# Design review of an antibody Fv against a Fischerella pentapeptide repeat-containing protein

The target is a pentapeptide repeat-containing protein from Fischerella, possibly one domain of it.

Target sequence: MDADLIFANFTGADITKADLRGATLNETIWINALVNKCEFGEGIGLSNQQRQYLLLGGVIFSSSKLD

Starting Fv, numbered sequentially along each chain: VH: QVQLQQPGAELVKPGASVKLSCKASGYTFTDYWMNWVKQRPGQGLEWIGNIYPGNGQANYNERFKSKATLTVDTSSSTAYMQLSSLTSDDSAVYYCARNDPDIPSYDYWGQGTLVTVSA VL: EIVMTQAAPSVPVTPGESVSISCRSSKSVVDSEDENYLYWFLQRPGQSPQLLIYRVSNRYSGVPDRFSGSGSGTAFTLRISRVEAEDVGVYYCLQILELPSTFGAGTKLELK

Predicted structure:
């Protein structure tokens, strides 16, 4: 559940509707990534700028954690 | 100063298509999501979709997925929305609105384009 | 889709009085950092909407302090103290926590 995606490069990836809740996302790259309805939960490790870009692109940062 | 320029009106026939423009100035066009919003006369606001000019990624309200197509031309700092297969239900004012990521919210709006679909 | 409900379609007010406009969401608009993505816009007759209040209670640049916002989760209020003639128009709430972004149906402020 708590995947380590530190330094992952999602450039050009289509991960729409993917579930990344609990993942660690430090230093990730999201250039041209399709992320609509992707579940990020807390978005651990994202910068503020990354978080807002992803949110407006449809990423879900629900307050509910994955149990 | 941030400005979003939209033509004032378009008169179109049923069944045709129209391409609405939104020319941005006063900021870095590629760094801000652009939103499109519909308002029928005397009625409320409906979100159509958005587009990120930095990469062309667009997201659509399901209700408009077969009606609207969002594109950008980064060399002219212009966002476009094409509306297809026009009917009288498409007669409305269409706004573009920038989303400032630091707020985040729609901080600047165009003046709107009135589309009138008439035989 | 998150449905935004503004129960009152219009609110009459006498200049100088205070008024409250309500907005409710069908789902919490709170993110995992406990931020509420609830916004208020004013559309004056013949004009584009303009941002008044962002993230529940923050006044946008140039918005007079007689406008204030409150609430959390699913229930929100815009308060306008000492209403002036220039406050006439339709007030919309908006959420942007989830796409599609959705507006309330609007509440028209009318001077009596």
């Amino acid at each position: 559940m708590d995947a380590d995606l530190i330094f992952a490069n999602f450039t050009g990836a289509d991960i729409t509707k993917a579930d990344l809740r609990g993942a660690t996302l430090n230093e990730t790259i999201w250039i041209n990534a399709l992320v609509n309805k992707c579940e990020f939960g807390e978005g651990i490790g994202l910068s503020n700028q990354q978080r807002q870009y992803l949110l407006l692109g449809g990423v879900i940062f629900s307050s509910s954690k994955l149990d | 100063q941030v400005q979003l320029q939209q033509p004032g009106a378009e008169l179109v026939k049923p069944g045709a298509s129209v391409k609405l423009s939104c020319k941005a100035s006063g900021y870095t066009f590629t760094d801000y999501w652009m939103n499109w919003v519909k308002q029928r006369p005397g009625q409320g606001l409906e979100w159509i979709g958005n587009i990120y000019p930095g990469n062309g990624q667009a997201n659509y309200n399901e209700r408009f997925k077969s009606k609207a197509t969002l594109t950008v031309d980064t060399s002219s700092s212009t966002a476009y929305m094409q509306l297809s297969s026009l009917t009288s239900d498409d007669s409305a004012v269409y706004y573009c609105a920038r989303n400032d990521p630091d707020i985040p919210s729609y901080d600047y709006w165009g003046q709107g384009t009135l589309v009138t679909v008439s035989a | 889709e998150i449905v935004m409900t503004q129960a009152a379609p219009s609110v009459p007010v006498t200049p100088g009085e205070s008024v409250s406009i309500s907005c409710r969401s069908s789902k919490s608009v709170v993110d995992s950092e406990d931020e509420n993505y609830l916004y208020w816009f004013l559309q004056r007759p013949g004009q584009s909407p303009q941002l008044l209040i962002y993230r529940v209670s923050n006044r946008y640049s140039g918005v007079p302090d007689r406008f204030s916002g409150s609430g959390s989760g699913t229930a929100f209020t815009l308060r306008i103290s000492r209403v002036e003639a220039e406050d006439v128009g339709v007030y919309y709430c908006l959420q942007i926590l989830e796409l599609p972004s959705t507006f309330g149906a609007g509440t028209k402020l009318e001077l009596k």

Every structure and binding outcome here comes from prediction, and none from measurement.

Step 1. Heavy-chain W33F and N55D are combined with light-chain L99F. Trp33 hydrogen-bonds to the backbone of target Tyr53 and lies against Tyr53, Leu56 and Gly57. Asn55 touches target Asn32 and hydrogen-bonds to Tyr53, while Leu99 rests on target Gly58. The variant scores below the starting design, which remains the incumbent. It cannot be placed reliably on the target, so contacts do not reveal which mutation is responsible.

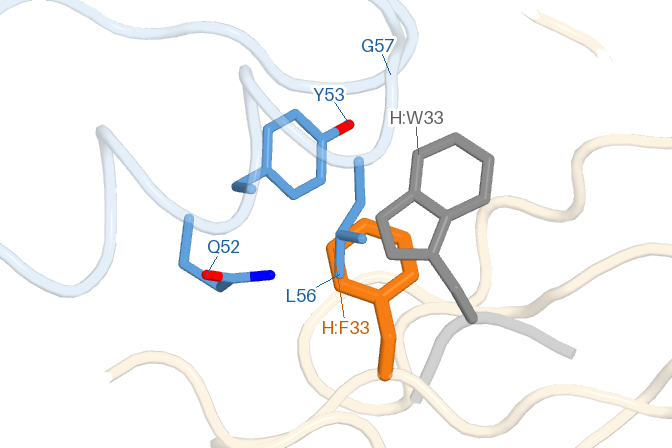
Heavy-chain W33F beside target Gln52, Tyr53, Leu56 and Gly57, with the old side chain gray, the new one orange and target residues blue. The close-ups each come from a single predicted structure, whose polar contacts are dashed; the text counts only contacts that most of the models share.

Step 2. Heavy-chain N50Y replaces an asparagine that hydrogen-bonds to the backbone of target Leu56. Computed binding goes down, and Asn50 stays. No dependable binding geometry emerges, though a bulky ring may not fit where a short amide reaches the target backbone.

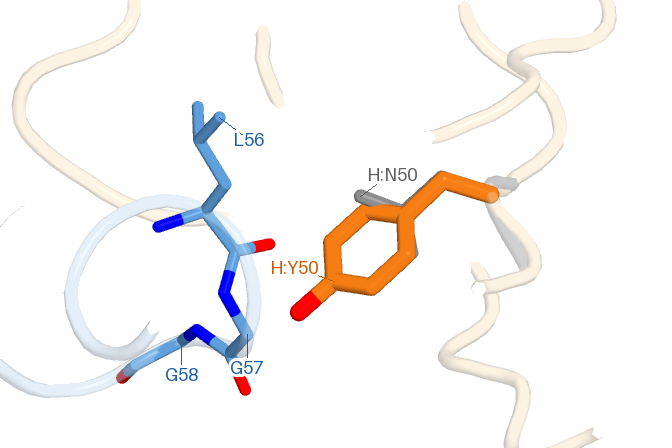
Heavy-chain N50Y, overlaid on the earlier design's pose, with target Leu56, Gly57 and Gly58.

Step 3. Heavy-chain Y52W enlarges an aromatic residue lying against target Tyr53. The variant scores level with the incumbent and is not adopted. Trp52 keeps the same partner, and heavy-chain Asn55 gains a hydrogen bond to target Asn32. Either ring appears able to supply this packing.

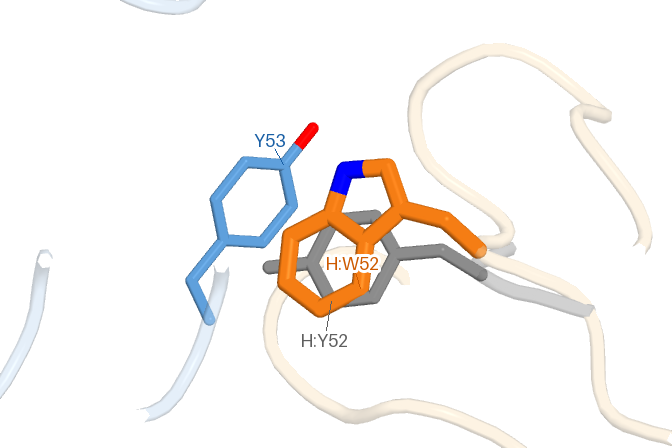
Heavy-chain Y52W next to target Tyr53.

Step 4. Light-chain L97Y, in CDR-L3, changes a leucine that only grazes target Leu55. Computed binding goes up, making this the incumbent. Tyr97 sits against target Ile60, suggesting that the longer aromatic side chain reaches hydrophobic surface that leucine leaves unused.

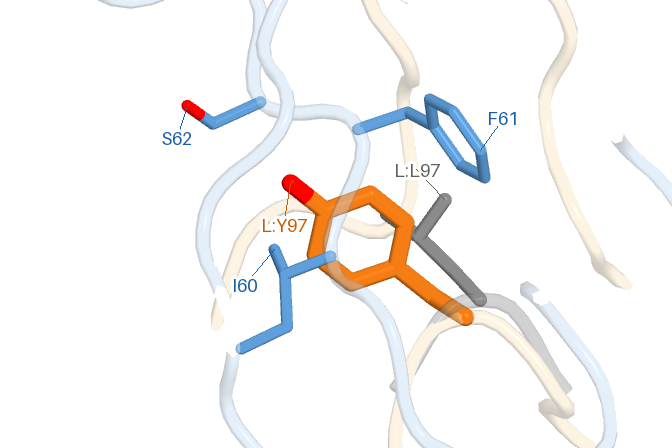
Light-chain L97Y with target Ile60, Phe61 and Ser62.

Step 5. Heavy-chain P104V is paired with light-chain V30L. Pro104, in CDR-H3, contacts Gln52 and Leu56 on the target helix, and Val30, in CDR-L1, just brushes target Ser63. The pair scores above the incumbent and is carried forward. Val104 retains the Gln52 contact, while Leu30 settles against Ser63. Leucine's extra reach may help, but the effects of the mutations cannot be separated here.

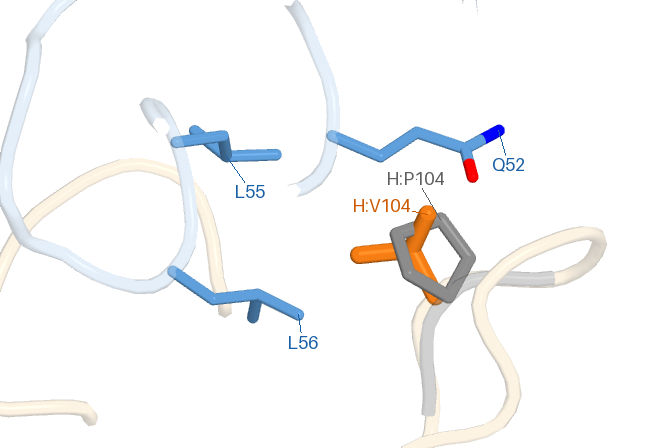
Heavy-chain P104V with target Gln52, Leu55 and Leu56.

Step 6. Heavy-chain N55D comes with light-chain Y37L and N58D. Asn55 hydrogen-bonds to target Asn32 and Tyr53, Tyr37 leans on target Leu55, and Asn58 has no consistent partner. Computed binding goes up, and all three are kept. Asp55 fits against Asn32 and Tyr53, bonding to the backbone of the former and still to the latter. Leu37 continues to cover Leu55, and Asp58 makes no lasting contact. A snugger fit at Asp55 is plausible, although no single mutation can take the credit.

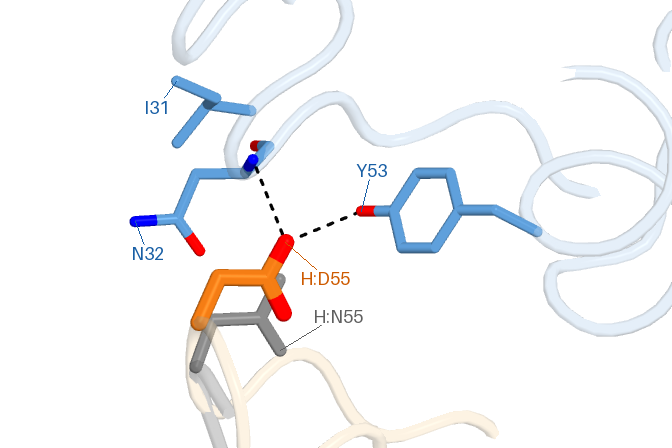
Heavy-chain N55D with target Ile31, Asn32 and Tyr53.

Step 7. Light-chain S32D adds a negative charge to CDR-L1. Ser32 hydrogen-bonds to target Arg51 and the Gly41 backbone, touches Glu42, and pairs backbone to backbone with Phe61. The mutation scores below the incumbent and is dropped. Asp32 forms a salt bridge with Arg51 and keeps the Phe61 bond, but loses the one to Gly41. Light-chain Leu30 and Tyr97 also come away from target Ser63 and Ser62, respectively. The salt bridge apparently does not repay the disturbed fit.

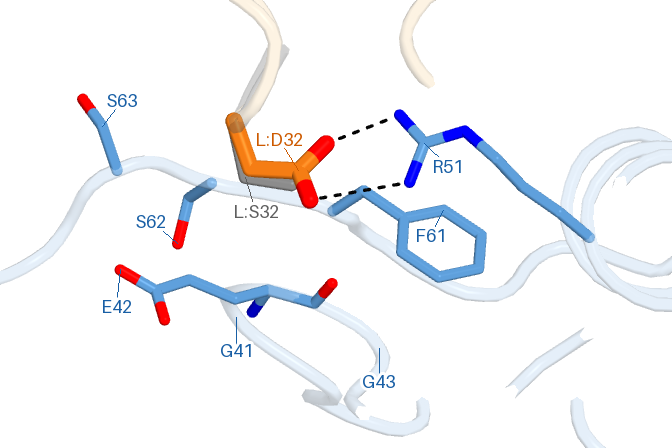
Light-chain S32D among target Gly41, Glu42, Arg51, Phe61 and Ser62.

Step 8. Light-chain S32R puts a long, positive side chain in place of the same serine, with its bonds to target Gly41, Arg51 and Phe61. Computed binding goes down sharply, so serine remains. Arg32 bonds to the backbone of target Glu42 instead of Gly41 and lies close to Arg51. Charge repulsion and crowding probably outweigh a salt bridge gained between light-chain Glu98 and target Lys37.

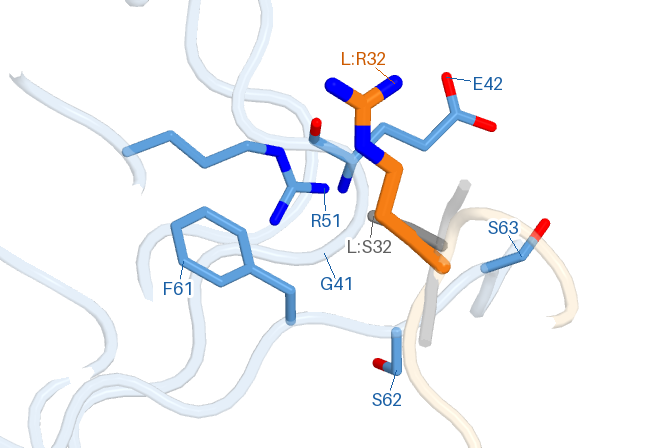
Light-chain S32R among target Gly41, Glu42, Arg51 and Phe61.

Step 9. Heavy-chain Q57N shortens a CDR-H2 glutamine that skims target Asn32, Ala33, Leu34 and Tyr53. This variant scores above the incumbent and replaces it. Asn57 nestles against Asn32 and hydrogen-bonds to Tyr53 and the Ala33 backbone, while light-chain Glu98 gains the salt bridge to target Lys37. Removing a methylene seems to put the amide where it can make defined bonds.

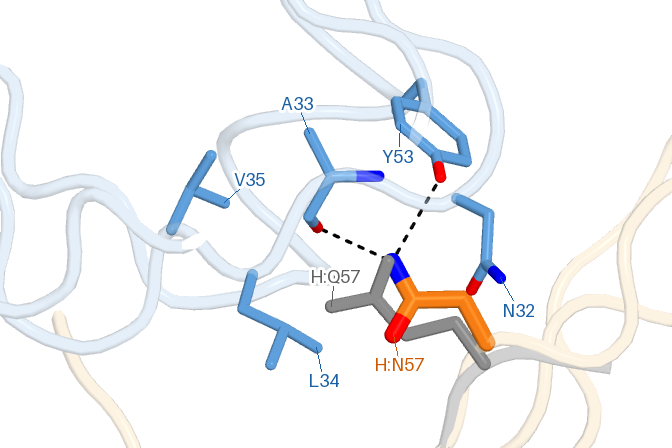
Heavy-chain Q57N with target Asn32, Ala33, Leu34 and Tyr53.

Step 10. Heavy-chain N50G joins light-chain D31Q and S32T. Asn50 bonds to the target Leu56 backbone, Asp31 forms a salt bridge with target Arg51, and Ser32 bonds to target Gly41, Arg51 and Phe61. The combination scores far below the incumbent and is discarded. Gly50 has no stable contact, and Gln31 trades the salt bridge for a hydrogen bond and contact with Phe61. Thr32 still bonds to Arg51 but no longer to Gly41 or Phe61, and packing is lost elsewhere at target Gly57, Ser63 and Arg51. Weakening several polar anchors together likely explains the drop, with each mutation's share unknown.

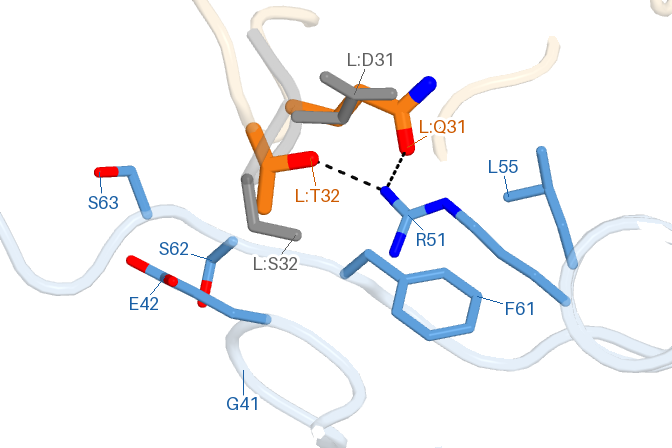
Light-chain S32T and D31Q with target Gly41, Glu42, Arg51 and Phe61.

Step 11. Heavy-chain W33F and N57Q are made together. Trp33 bonds to the target Tyr53 backbone and covers Tyr53, Leu56 and Gly57, while Asn57 engages target Asn32, Ala33 and Tyr53. Computed binding goes down, and neither is kept. Phe33, lacking the indole NH, loses the hydrogen bond and also the Gly57 contact. Gln57 returns to glancing contacts, and light-chain Glu98 loses its salt bridge to target Lys37. Since N57Q undoes step 9, it probably accounts for at least part of the loss.

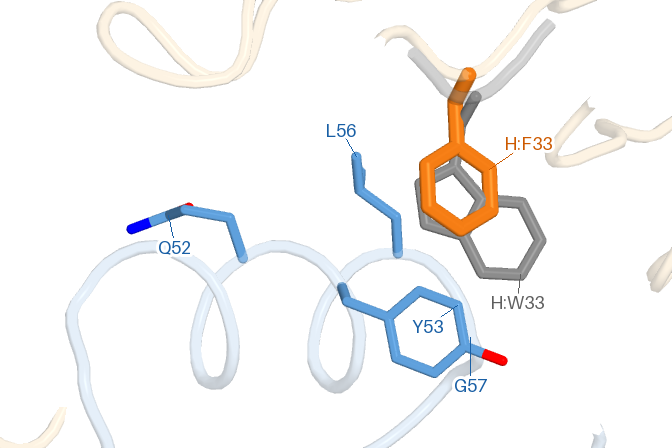
Heavy-chain W33F with target Gln52, Tyr53, Leu56 and Gly57.

Step 12. Heavy-chain W33F now accompanies heavy-chain P101E. Trp33 holds target Tyr53, Leu56 and Gly57 as before, and Pro101 scarcely meets target Asn48 and Gln52. Computed binding is essentially unchanged, and the incumbent stands. Phe33 again touches Tyr53 and Leu56, the Glu101 backbone bonds to Gln52, and light-chain Asp34 loses its packing against target Lys65. Either phenylalanine costs little, or the new bond offsets its cost.

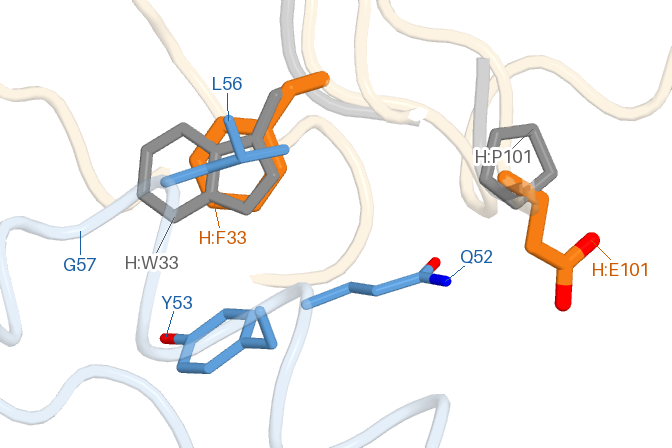
Heavy-chain W33F and P101E with target Gln52, Tyr53, Leu56 and Gly57.

Step 13. Light-chain L30S puts a small polar residue where leucine rests on target Ser63 and Leu66. The result scores below the incumbent, so Leu30 stays. Ser30 makes no persistent contact, light-chain Asp34 loses its salt bridge and packing with target Lys65, and heavy-chain Val104 loses a contact with target Leu56. Leucine's bulk may hold CDR-L1 against the target's C-terminal stretch.

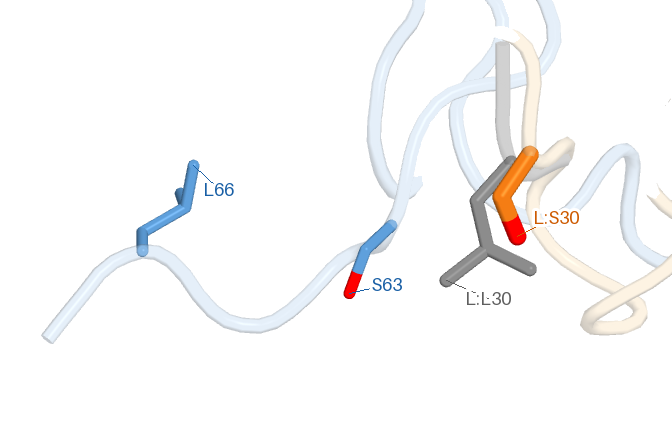
Light-chain L30S with target Ser63 and Leu66.

Step 14. Heavy-chain D31S removes a charge from a CDR-H1 position with no regular target partner. Computed binding holds about steady, and the mutation is not retained. Ser31 is no more engaged than the aspartate, which probably explains the indifference.

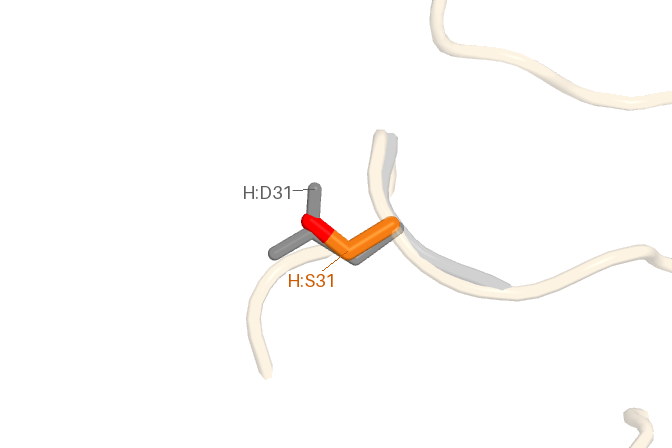
Heavy-chain D31S, with no target residue near enough to draw.

Step 15. Light-chain S32L substitutes a hydrophobic side chain for the serine bonded to target Gly41, Arg51 and Phe61. It scores far below the incumbent and is set aside. Leu32 touches target Glu42, Phe61 and Ser62 but makes none of those bonds. Light-chain Glu33 also loses its salt bridge to Arg51, and light-chain Leu30 leaves target Ser63. Nonpolar packing seems a poor substitute for this polar network.

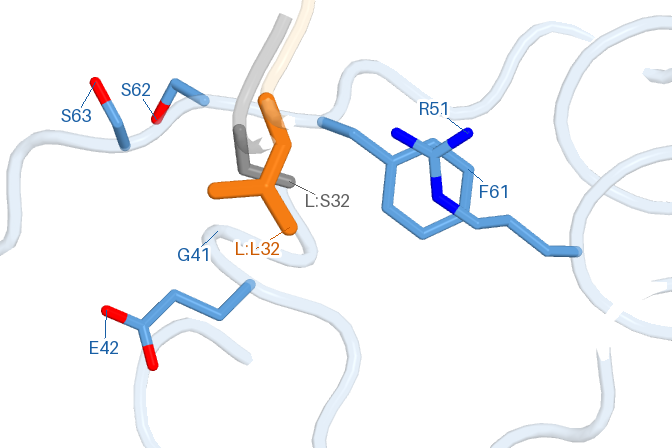
Light-chain S32L among target Gly41, Glu42, Arg51, Phe61 and Ser62.

Step 16. Light-chain L99Y enlarges a CDR-L3 leucine that lies on target Gly58 and bonds through its own backbone to target Lys37. Computed binding goes down steeply, and Leu99 is retained. Tyr99 keeps both contacts and adds packing and a hydrogen bond at the backbone of target Leu56. However, heavy-chain Trp33 loses its bond to target Tyr53, heavy-chain Asn57 leaves target Asn32, and light-chain Glu98 loses its Lys37 salt bridge. The ring may gain its own contacts by displacing its neighbours.

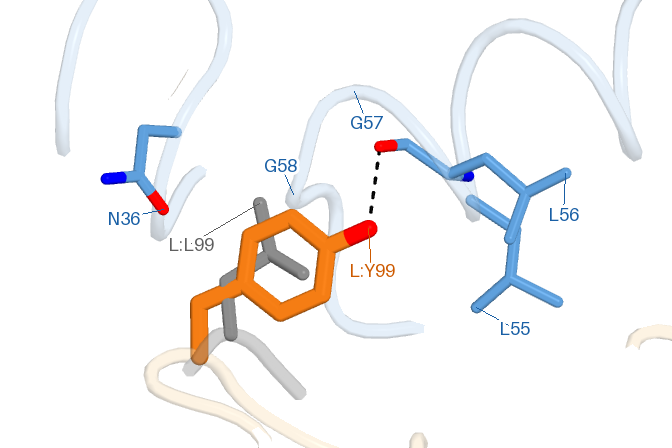
Light-chain L99Y with target Asn36, Leu55, Leu56, Gly57 and Gly58.

The best design is the incumbent from step 9, carrying heavy-chain N55D, Q57N and P104V and light-chain V30L, Y37L, N58D and L97Y. It scores far above the start, and its interface is predicted with confidence.

Final sequence: VH: QVQLQQPGAELVKPGASVKLSCKASGYTFTDYWMNWVKQRPGQGLEWIGNIYPGDGNANYNERFKSKATLTVDTSSSTAYMQLSSLTSDDSAVYYCARNDPDIVSYDYWGQGTLVTVSA VL: EIVMTQAAPSVPVTPGESVSISCRSSKSVLDSEDENLLYWFLQRPGQSPQLLIYRVSDRYSGVPDRFSGSGSGTAFTLRISRVEAEDVGVYYCLQIYELPSTFGAGTKLELK

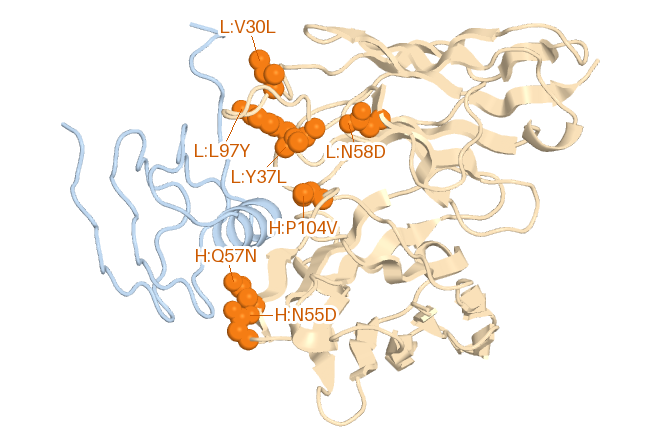
The whole final complex, with the target pale blue, the binder pale orange and side chains that differ from the start as orange spheres.

Along the target helix, the predictions favor aromatic residues at heavy-chain 33 and 52 against Tyr53, and accommodate aliphatic ones at heavy-chain 104 and light-chain 37 against Gln52, Leu55 and Leu56. Short polar side chains suit the nearby exposed backbone: heavy-chain Asn50, Asp55 and Asn57 bond to target Leu56, Asn32 and Ala33, respectively.

Around target Arg51, they favor light-chain Ser32 flanked by acidic Asp31 and Glu33. Of the residues tried at 32, only serine bonds to the target Gly41 backbone. On the target's loops, they favor side chains large enough to reach, with light-chain Tyr97 on Ile60 and Leu30 on Ser63 and Leu66, while light-chain Asp34 and Glu98 pair with target Lys65 and Lys37.

The predictions argue against charge or bulk at light-chain 32, serine at light-chain 30, glutamine at heavy-chain 57, and tyrosine at heavy-chain 50 or light-chain 99. Added contacts tend to raise computed binding when they engage a loosely placed residue and leave the surrounding hydrogen bonds intact.